Editing a nanobody against a RES family NAD+ phosphorylase

The surface this nanobody covers is a largely hydrophobic helical patch, with neighboring loops and the C-terminal stretch of a RES family NAD+ phosphorylase from Undibacterium. All structures and binding changes here are a computer model's predictions, not experimental observations.

Target sequence: MITAWRIATDTPGYTADDMQGTGAKLTGGRWNREGTPLVYCASNISLACLETLVHLNAGLLPLNRYLVSIQIPPAVWQAAEHFDAASHIGWDAIPAGKVSLEYGSQWATSMRSALLLVPSVIVPEELNILINPLHPDASTIRASKTRKWTYHAVSR

Starting nanobody: QVQLVESGGGPVEAGGSLRLSCAASGRTSGIYFMAWFRQAPGKEREFLSVLVWKQGFLSIADSVKGRFTMSRDPAKITVYLQMNGLKPEDTAVYYCAAFRRYGDGGSGSRGGRLDWGQGTQVTVSS

The two are predicted to dock like this:
């Protein structure tokens, strides 16, 4: 089993351990058009923390978060597509540009794998894991809330 | 763009204490958070703590909760990691990171840059 990680919140419409890609479907992201569901995960807890913080609105507190573990069967992991950043200049554009958006959207629509492994724009040496919730193999991936992820005021 | 300099590492005996510092310089406007990580040889980088700069909130990893605390000096754009009750398994290179948002800095989906320090070695002898 391979473990991927998210830090996410409960909402009225979906929970932190949602595997339907509901949040990304509503807003779009670097790798998916609005309307295309996708689950964004990090390869480790540290990266999940950083990815969550960089996407928060300025001035908002990252409250009501959970650390979510996502268990990926080895066969699904072995079938993952690996994004080749060297052949797709502009994938790391800020704000996100057409290169990553079109690649991820076409990958999701094609159904050619359940997973796409991409470099993190934040820590390019490390991977984010994209899960296509509509791919048949995604049904074998399990998510669970492991604990609350809390922040405290600095006493300074 | 942000230069980070960690200091305060070194050898220490088990049960001892160290205080690490990380001073930020350069393009420090727009820093949204600063964080501490560590990496022992052959292991994945481990998150220790993060401080959301403007609001002054922090989170600390369960593995070090109660032993490590994080604080800041806003005037110096510096964060500290106070490490107490050190154990041999705390031996690692400790890294500071700072995330700065680009542009107007308004929306949460805006881009930014994470800069890392060079790290400071902590060696805890038994």
């Amino acid at each position: 089993m391979i473990t991927a990680w998210r830090i996410a919140t409960d909402t009225p419409g979906y929970t932190a351990d949602d595997m339907q890609g509901t949040g990304a479907k509503l807003t779009g992201g670097r790798w998916n058009r609005e309307g295309t569901p996708l689950v964004y995960c990090a390869s480790n807890i540290s990266l999940a923390c950083l990815e969550t913080l960089v996407h928060l609105n300025a001035g908002l507190l990252p409250l009501n978060r959970y650390l979510v573990s996502i268990q990926i069967p080895p066969a699904v992991w072995q079938a993952a597509e690996h994004f080749d950043a060297a052949s797709h200049i502009g994938w790391d554009a800020i704000p996100a540009g057409k290169v990553s958006l079109e690649y991820g959207s076409q990958w999701a629509t094609s159904m050619r794998s359940a997973l796409l492994l991409v470099p993190s724009v934040i820590v390019p040496e490390e991977l984010n894991i994209l899960i296509n919730p509509l791919h048949p193999d995604a049904s074998t991936i399990r998510a669970s809330k492991t604990r609350k992820w809390t922040y405290h005021a600095v006493s300074r | 763009q942000v230069q980070l300099v960690e200091s305060g590492g070194g050898p220490v005996e088990a049960g001892g204490s160290l205080r690490l510092s990380c001073a930020a310089s350069g393009r420090t406007s727009g820093i949204y958070f600063m964080a501490w990580f560590r990496q022992a040889p052959g292991k994945e980088r481990e998150f220790l703590s993060v401080l959301v700069w403007k609001q002054g909130f922090l989170s600390i990893a369960d593995s070090v909760k109660g032993r490590f605390t994080m604080s800041r000096d806003p005037a110096k754009i510096t964060v500290y990691l106070q490490m107490n009750g050190l154990k041999p398994e705390d031996t690692a290179v400790y890294y500071c990171a700072a995330f700065r948002r680009y542009g107007d800095g308004g929306s949460g989906s805006r881009g930014g840059r994470l800069d890392w320090g060079q790290g400071t070695q902590v060696t805890v002898s038994s």

Residues are numbered sequentially along each chain, not by an antibody scheme. Every round edits the nanobody and is judged against the best design so far, which is kept unless a variant improves on it.

Problem 1. In CDR2, L58 makes a backbone hydrogen bond with target H152 and rests against target V154. What does L58F do?

Solution. Predicted binding is essentially unchanged. The ring keeps both interactions and adds packing against H152, but framework contacts with target S46 and R147 are lost, perhaps offsetting the gain.

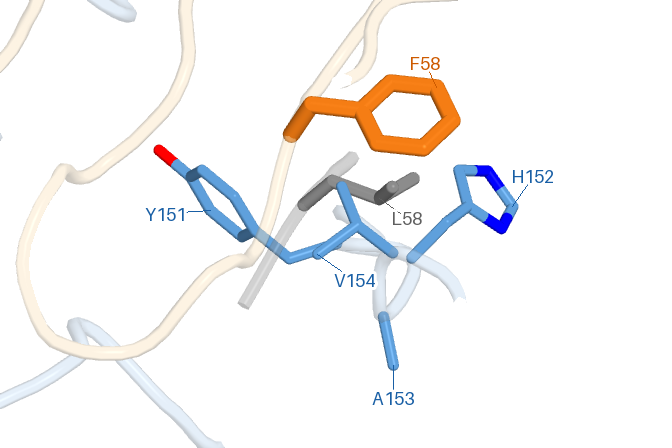
L58F beside target Y151 to V154, with the old side chain gray, the new one orange and target residues blue. Only one of the repeated predictions is pictured each time, with dashes for its possible hydrogen bonds; some don't hold up in repeat predictions, and the text doesn't count them.

Problem 2. G106 in CDR3 only grazes target N57. How does G106V fare?

Solution. The predicted effect is negligible. Valine finds no lasting contact, so its hydrophobic surface probably goes unused.

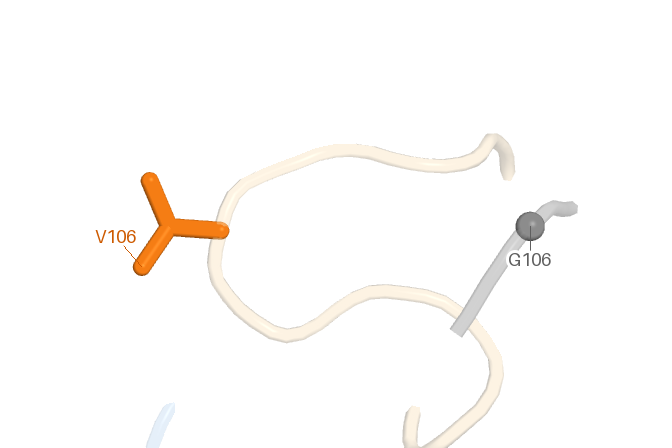
G106V, with the old binder overlaid on the new pose and no target residue near enough to draw.

Problem 3. V52 in CDR2 lightly brushes target L53. What follows from V52I?

Solution. Predicted binding stays level. Isoleucine reaches target L53, P62 and Y151, while the framework loses contacts with target S46. Extra packing in one place need not be a net gain.

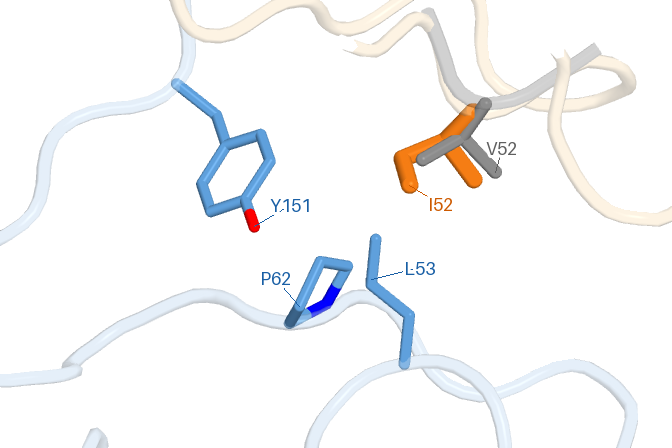
V52I with target L53, P62 and Y151.

Problem 4. Neither S107 nor G108 in CDR3 holds a contact with the target. What happens with S107R and G108D together?

Solution. Predicted binding is about the same. D108 meets target P95 and R107 stays free, so neither new charge forms a salt bridge across the interface.

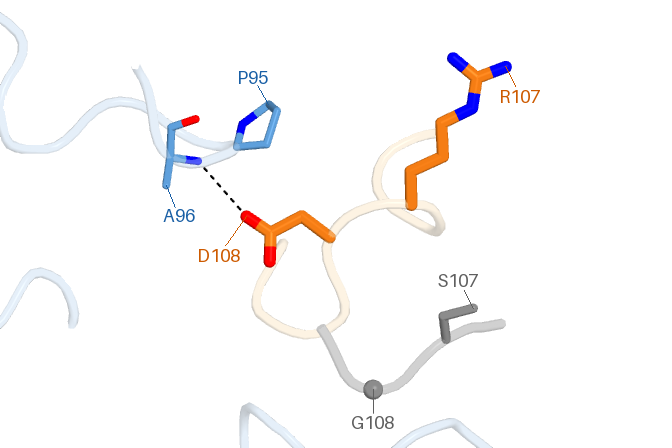
G108D and S107R near target P95 and A96, with the old binder overlaid on the new pose.

Problem 5. S59 in CDR2 hydrogen-bonds to the backbone of target T150 and lies against target Y151. What does S59Q change?

Solution. Predicted binding is improved, and Q59 is carried forward. Glutamine keeps both interactions and adds a hydrogen bond and packing with target W149. Its longer polar side chain probably bridges what serine cannot, though binder F47 loses a hydrogen bond to target S46.

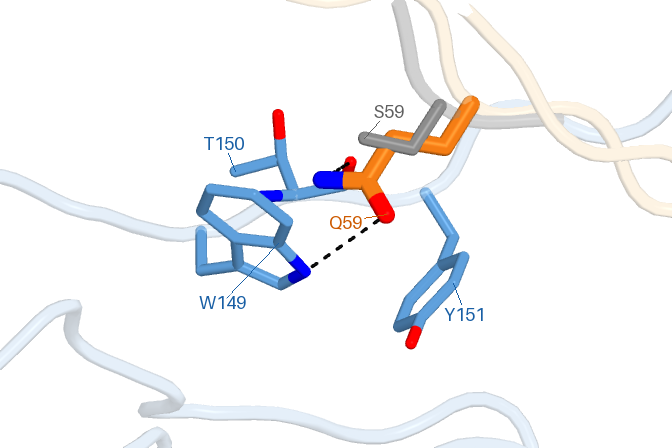
S59Q with target W149, T150 and Y151.

Problem 6. Y102 in CDR3 now has no stable contact with the target. What is the effect of Y102F?

Solution. Predicted binding hardly moves. Phenylalanine just skims target I94, and the missing hydroxyl appears dispensable.

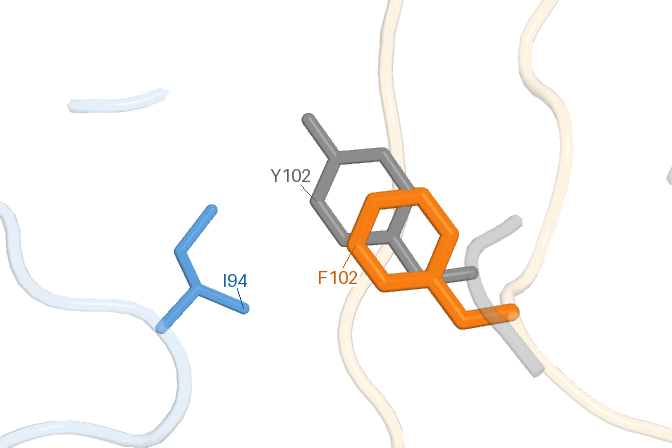
Y102F beside target I94.

Problem 7. L58 still pairs with the backbone of target H152 and touches target V154. How does L58Y fare?

Solution. This edit is predicted to diminish binding. The model cannot place the variant reliably, so contacts offer no explanation. Phenylalanine was tolerated earlier, so ring size alone is an unlikely cause.

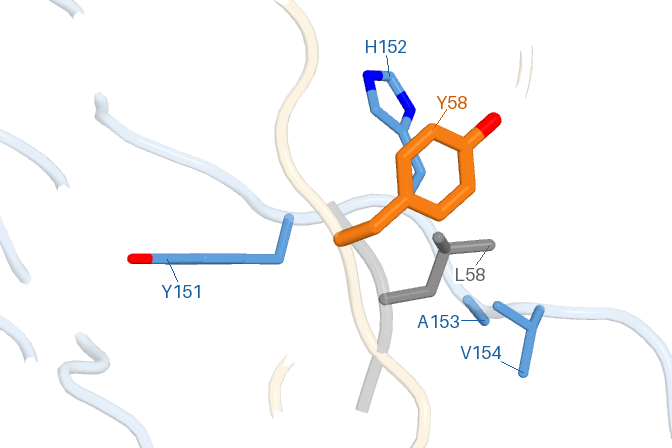
L58Y with target Y151 to V154.

Problem 8. F57 in CDR2 grazes target L60, H152 and V154. In CDR3, F99 rests on target V54 and Y102 is free. What do F57L, F99Y and Y102F do together?

Solution. Predicted binding is roughly unchanged. L57 settles against target P62 and Y151, Y99 keeps V54, and F102 meets target I94. Losses may cancel these gains, among them the salt bridge from binder R45 to target E126 and the hydrogen bond from binder Q59 to target W149.

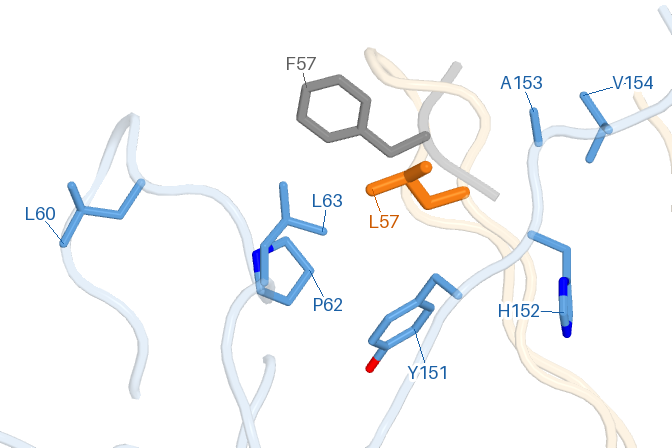
F57L among target L60, P62, L63 and Y151 to V154.

Problem 9. In the best design so far, neither V52 nor Y102 keeps a steady hold on the target. What comes of V52Y with Y102V?

Solution. The predicted effect is strongly negative, and no dependable binding arrangement emerges. Tyrosine may be too large for a position that accepted isoleucine, but neither edit is tested alone.

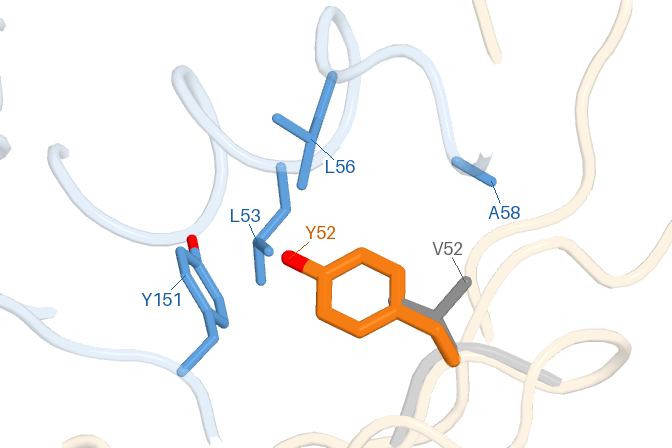
V52Y overlaid on the earlier design's pose, with target L53, L56, A58 and Y151.

Problem 10. Y32 in CDR1 lies against target L56 and hydrogen-bonds to its backbone. G56 in CDR2 pairs with the backbone of target V154. What do Y32D and G56E do?

Solution. Predicted binding is reduced. E56 keeps the backbone bond and packs against V154, but D32 loses contact. Binder L58 also leaves V154, and binder Q59 loses its bond to target W149. Either acid could be poorly suited to these hydrophobic surroundings.

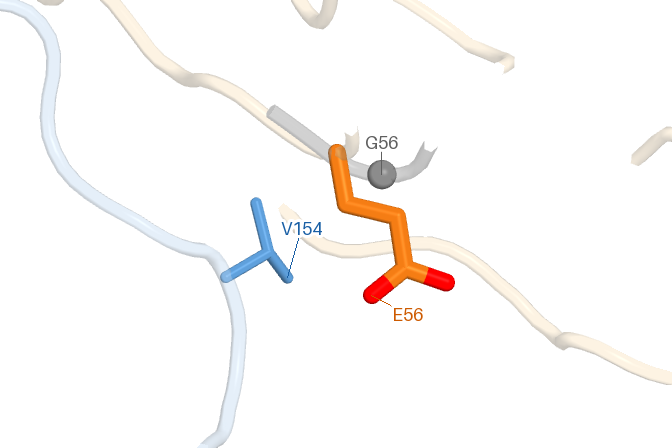
G56E beside target V154.

Problem 11. In CDR2, Q55 touches target A58, L58 holds target H152 and V154, and Q59 spans target W149 to Y151. What results from Q55G, L58T and Q59S?

Solution. Predicted binding is sharply reduced, and the placement of the nanobody becomes uncertain. All three side chains shrink and the earlier gain at 59 is undone, which plausibly leaves CDR2 too little to grip with.

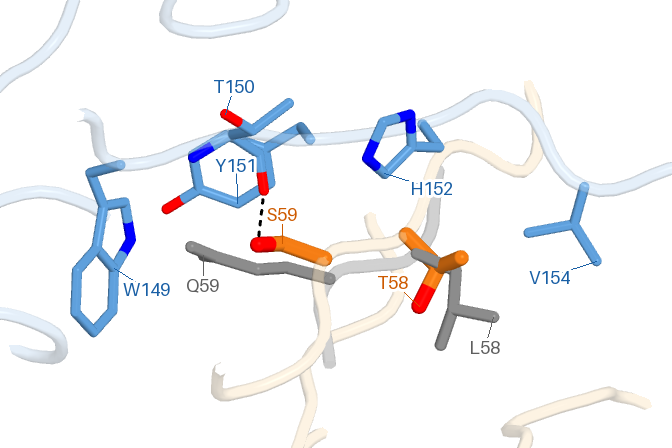
Q59S and L58T with target W149 to H152 and V154.

Problem 12. Again Q55 touches target A58, F57 grazes target L60, H152 and V154, and L58 holds H152 and V154. What do Q55E, F57L and L58Y do?

Solution. The trio is predicted to boost binding greatly, and all three edits are carried forward. The pose shifts: E55 meets target L61, L57 fits against target Y151 and A153, and Y58 keeps the backbone bond while covering H152 and V154. Binder Y32, F47 and V50 gain packing on the target helix, though some framework contacts go. Since L58Y alone was unfavorable, the edits probably cooperate, perhaps because the smaller residue at 57 lets the loop reseat.

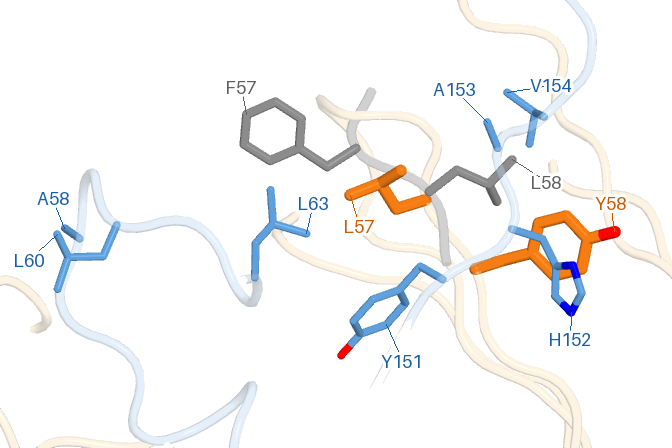
F57L and L58Y with target A58, L60, L63 and Y151 to V154.

Problem 13. Y58 pairs with the backbone of target H152 and covers H152 and target V154. What does Y58H do?

Solution. The predicted effect is strongly negative. Histidine keeps those interactions and even adds a hydrogen bond to the H152 backbone, so the contacts do not explain the loss. A smaller, more polar ring may cover this surface less well.

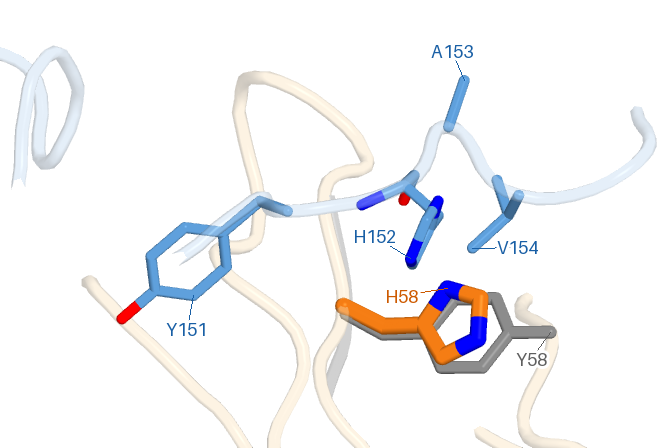
Y58H with target Y151 to V154.

Problem 14. G111 in CDR3 brushes target V54 and I94. What follows from G111T?

Solution. Predicted binding holds steady. Threonine packs against V54, apparently adding little at a residue that binder F33 and F99 already cover.

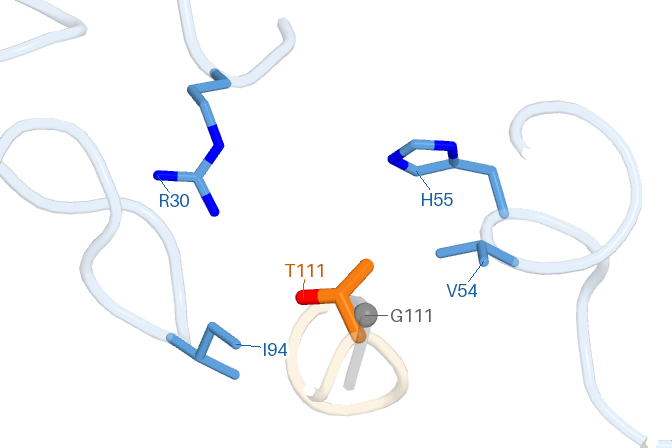
G111T with target R30, V54, H55 and I94.

Problem 15. L57 sits against target Y151 and A153. What happens with L57F?

Solution. Predicted binding is greatly reduced, and the model finds no trustworthy pose. This single reversal shows that leucine matters in the present design. Phenylalanine served beside L58, so it may clash with the arrangement adopted with E55 and Y58.

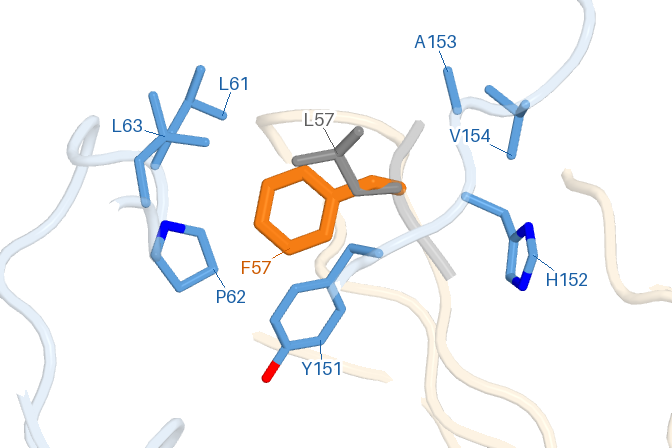
L57F among target L61 to L63 and Y151 to V154.

Problem 16. In CDR1, Y32 touches target L53, and F33 covers target L50, L53 and V54. R113 in CDR3 forms a salt bridge and a hydrogen bond with target D92 and lies against target I94. What do Y32F, F33G and R113N do?

Solution. The predicted effect is negative. F32 touches L53 and target L56, but G33 loses the helix and N113 loses D92. New contacts from binder F99, R101 and Y102 evidently do not compensate. The missing ring and charge are both plausible causes.

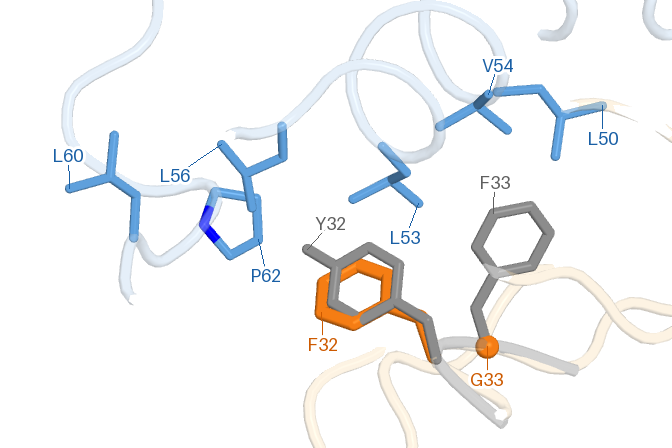
Y32F and F33G with target L50, L53, V54, L56, L60 and P62.

Problem 17. M34 in CDR1 makes no lasting target contact, and S109 in CDR3 skims target G29 and H55. How do M34F and S109K fare?

Solution. Predicted binding is improved, and both edits are kept. F34 stays off the target and K109 only brushes target P95, so direct contacts do not account for the gain. Better packing within the nanobody is one possibility.

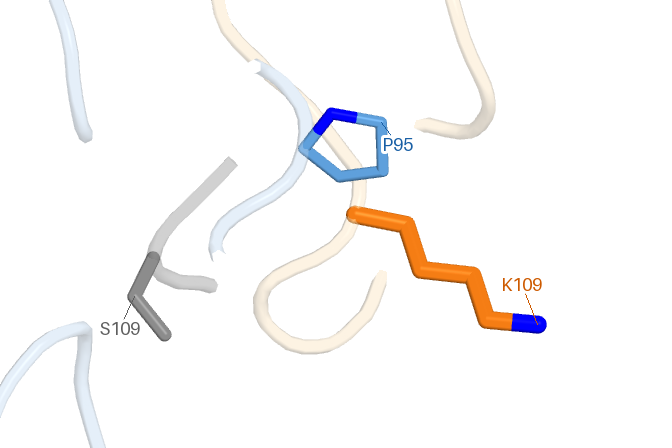
S109K near target P95, with the old binder overlaid on the new pose.

Problem 18. G56 pairs with the backbone of target V154, L57 rests on target Y151 and A153, and G112 in CDR3 grazes target I94 and I122. What do G56D, L57R and G112Q do?

Solution. Together they are predicted to diminish binding severely. D56 keeps the backbone bond, R57 extends to target L61 and H152 as well, and Q112 touches nothing consistently. Burying charges among largely nonpolar residues may cost more than the added contacts return, though no edit is isolated.

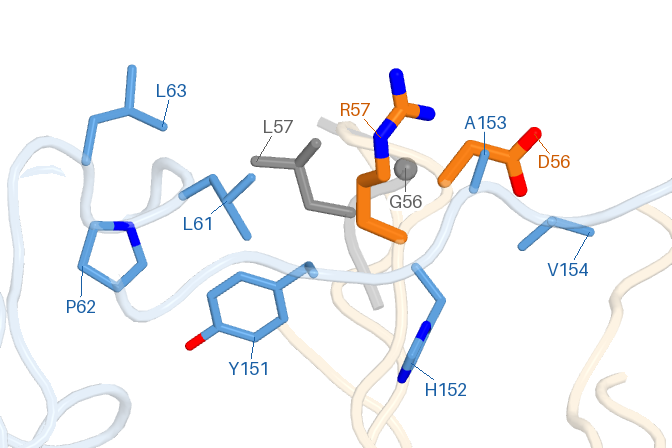
L57R and G56D among target L61 to L63 and Y151 to V154.

The best design overall comes from round 17 and carries M34F, Q55E, F57L, L58Y, S59Q and S109K. Its predicted binding is far better than that of the start, with a confidently modelled interface.

Final nanobody: QVQLVESGGGPVEAGGSLRLSCAASGRTSGIYFFAWFRQAPGKEREFLSVLVWKEGLYQIADSVKGRFTMSRDPAKITVYLQMNGLKPEDTAVYYCAAFRRYGDGGSGKRGGRLDWGQGTQVTVSS

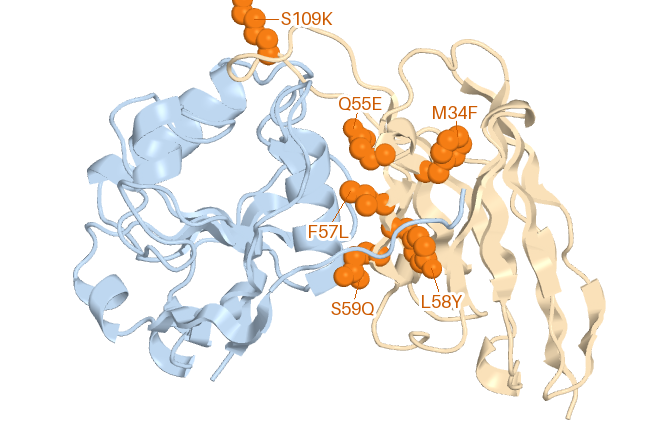
The final complex, with the target pale blue, the binder pale orange and the changed side chains as orange spheres.

For this target, the predictions favor a CDR2 that runs along target W149 to V154, held by backbone hydrogen bonds from binder positions 56 and 58. The preferred side chains are leucine at 57, tyrosine at 58 and a long polar glutamine at 59, with glycine retained at 56. The tyrosine is favored only in the company of L57 and E55, and the glutamate's own contribution is untested.

In the final model, target L50, L53 and V54 take aromatic and aliphatic cover from binder Y32, F33, F37, F47, V50, V52 and F99. Around them, binder R45, D62 and R113 form salt bridges with target E125, R147 and D92, respectively.

The predictions argue against histidine at 58 and against phenylalanine at 57 beside Y58. Less certainly, because those edits came in groups, they discourage a bulky residue at 52, acids at 32 or 56, arginine at 57, and stripping the side chains at 33 and 113.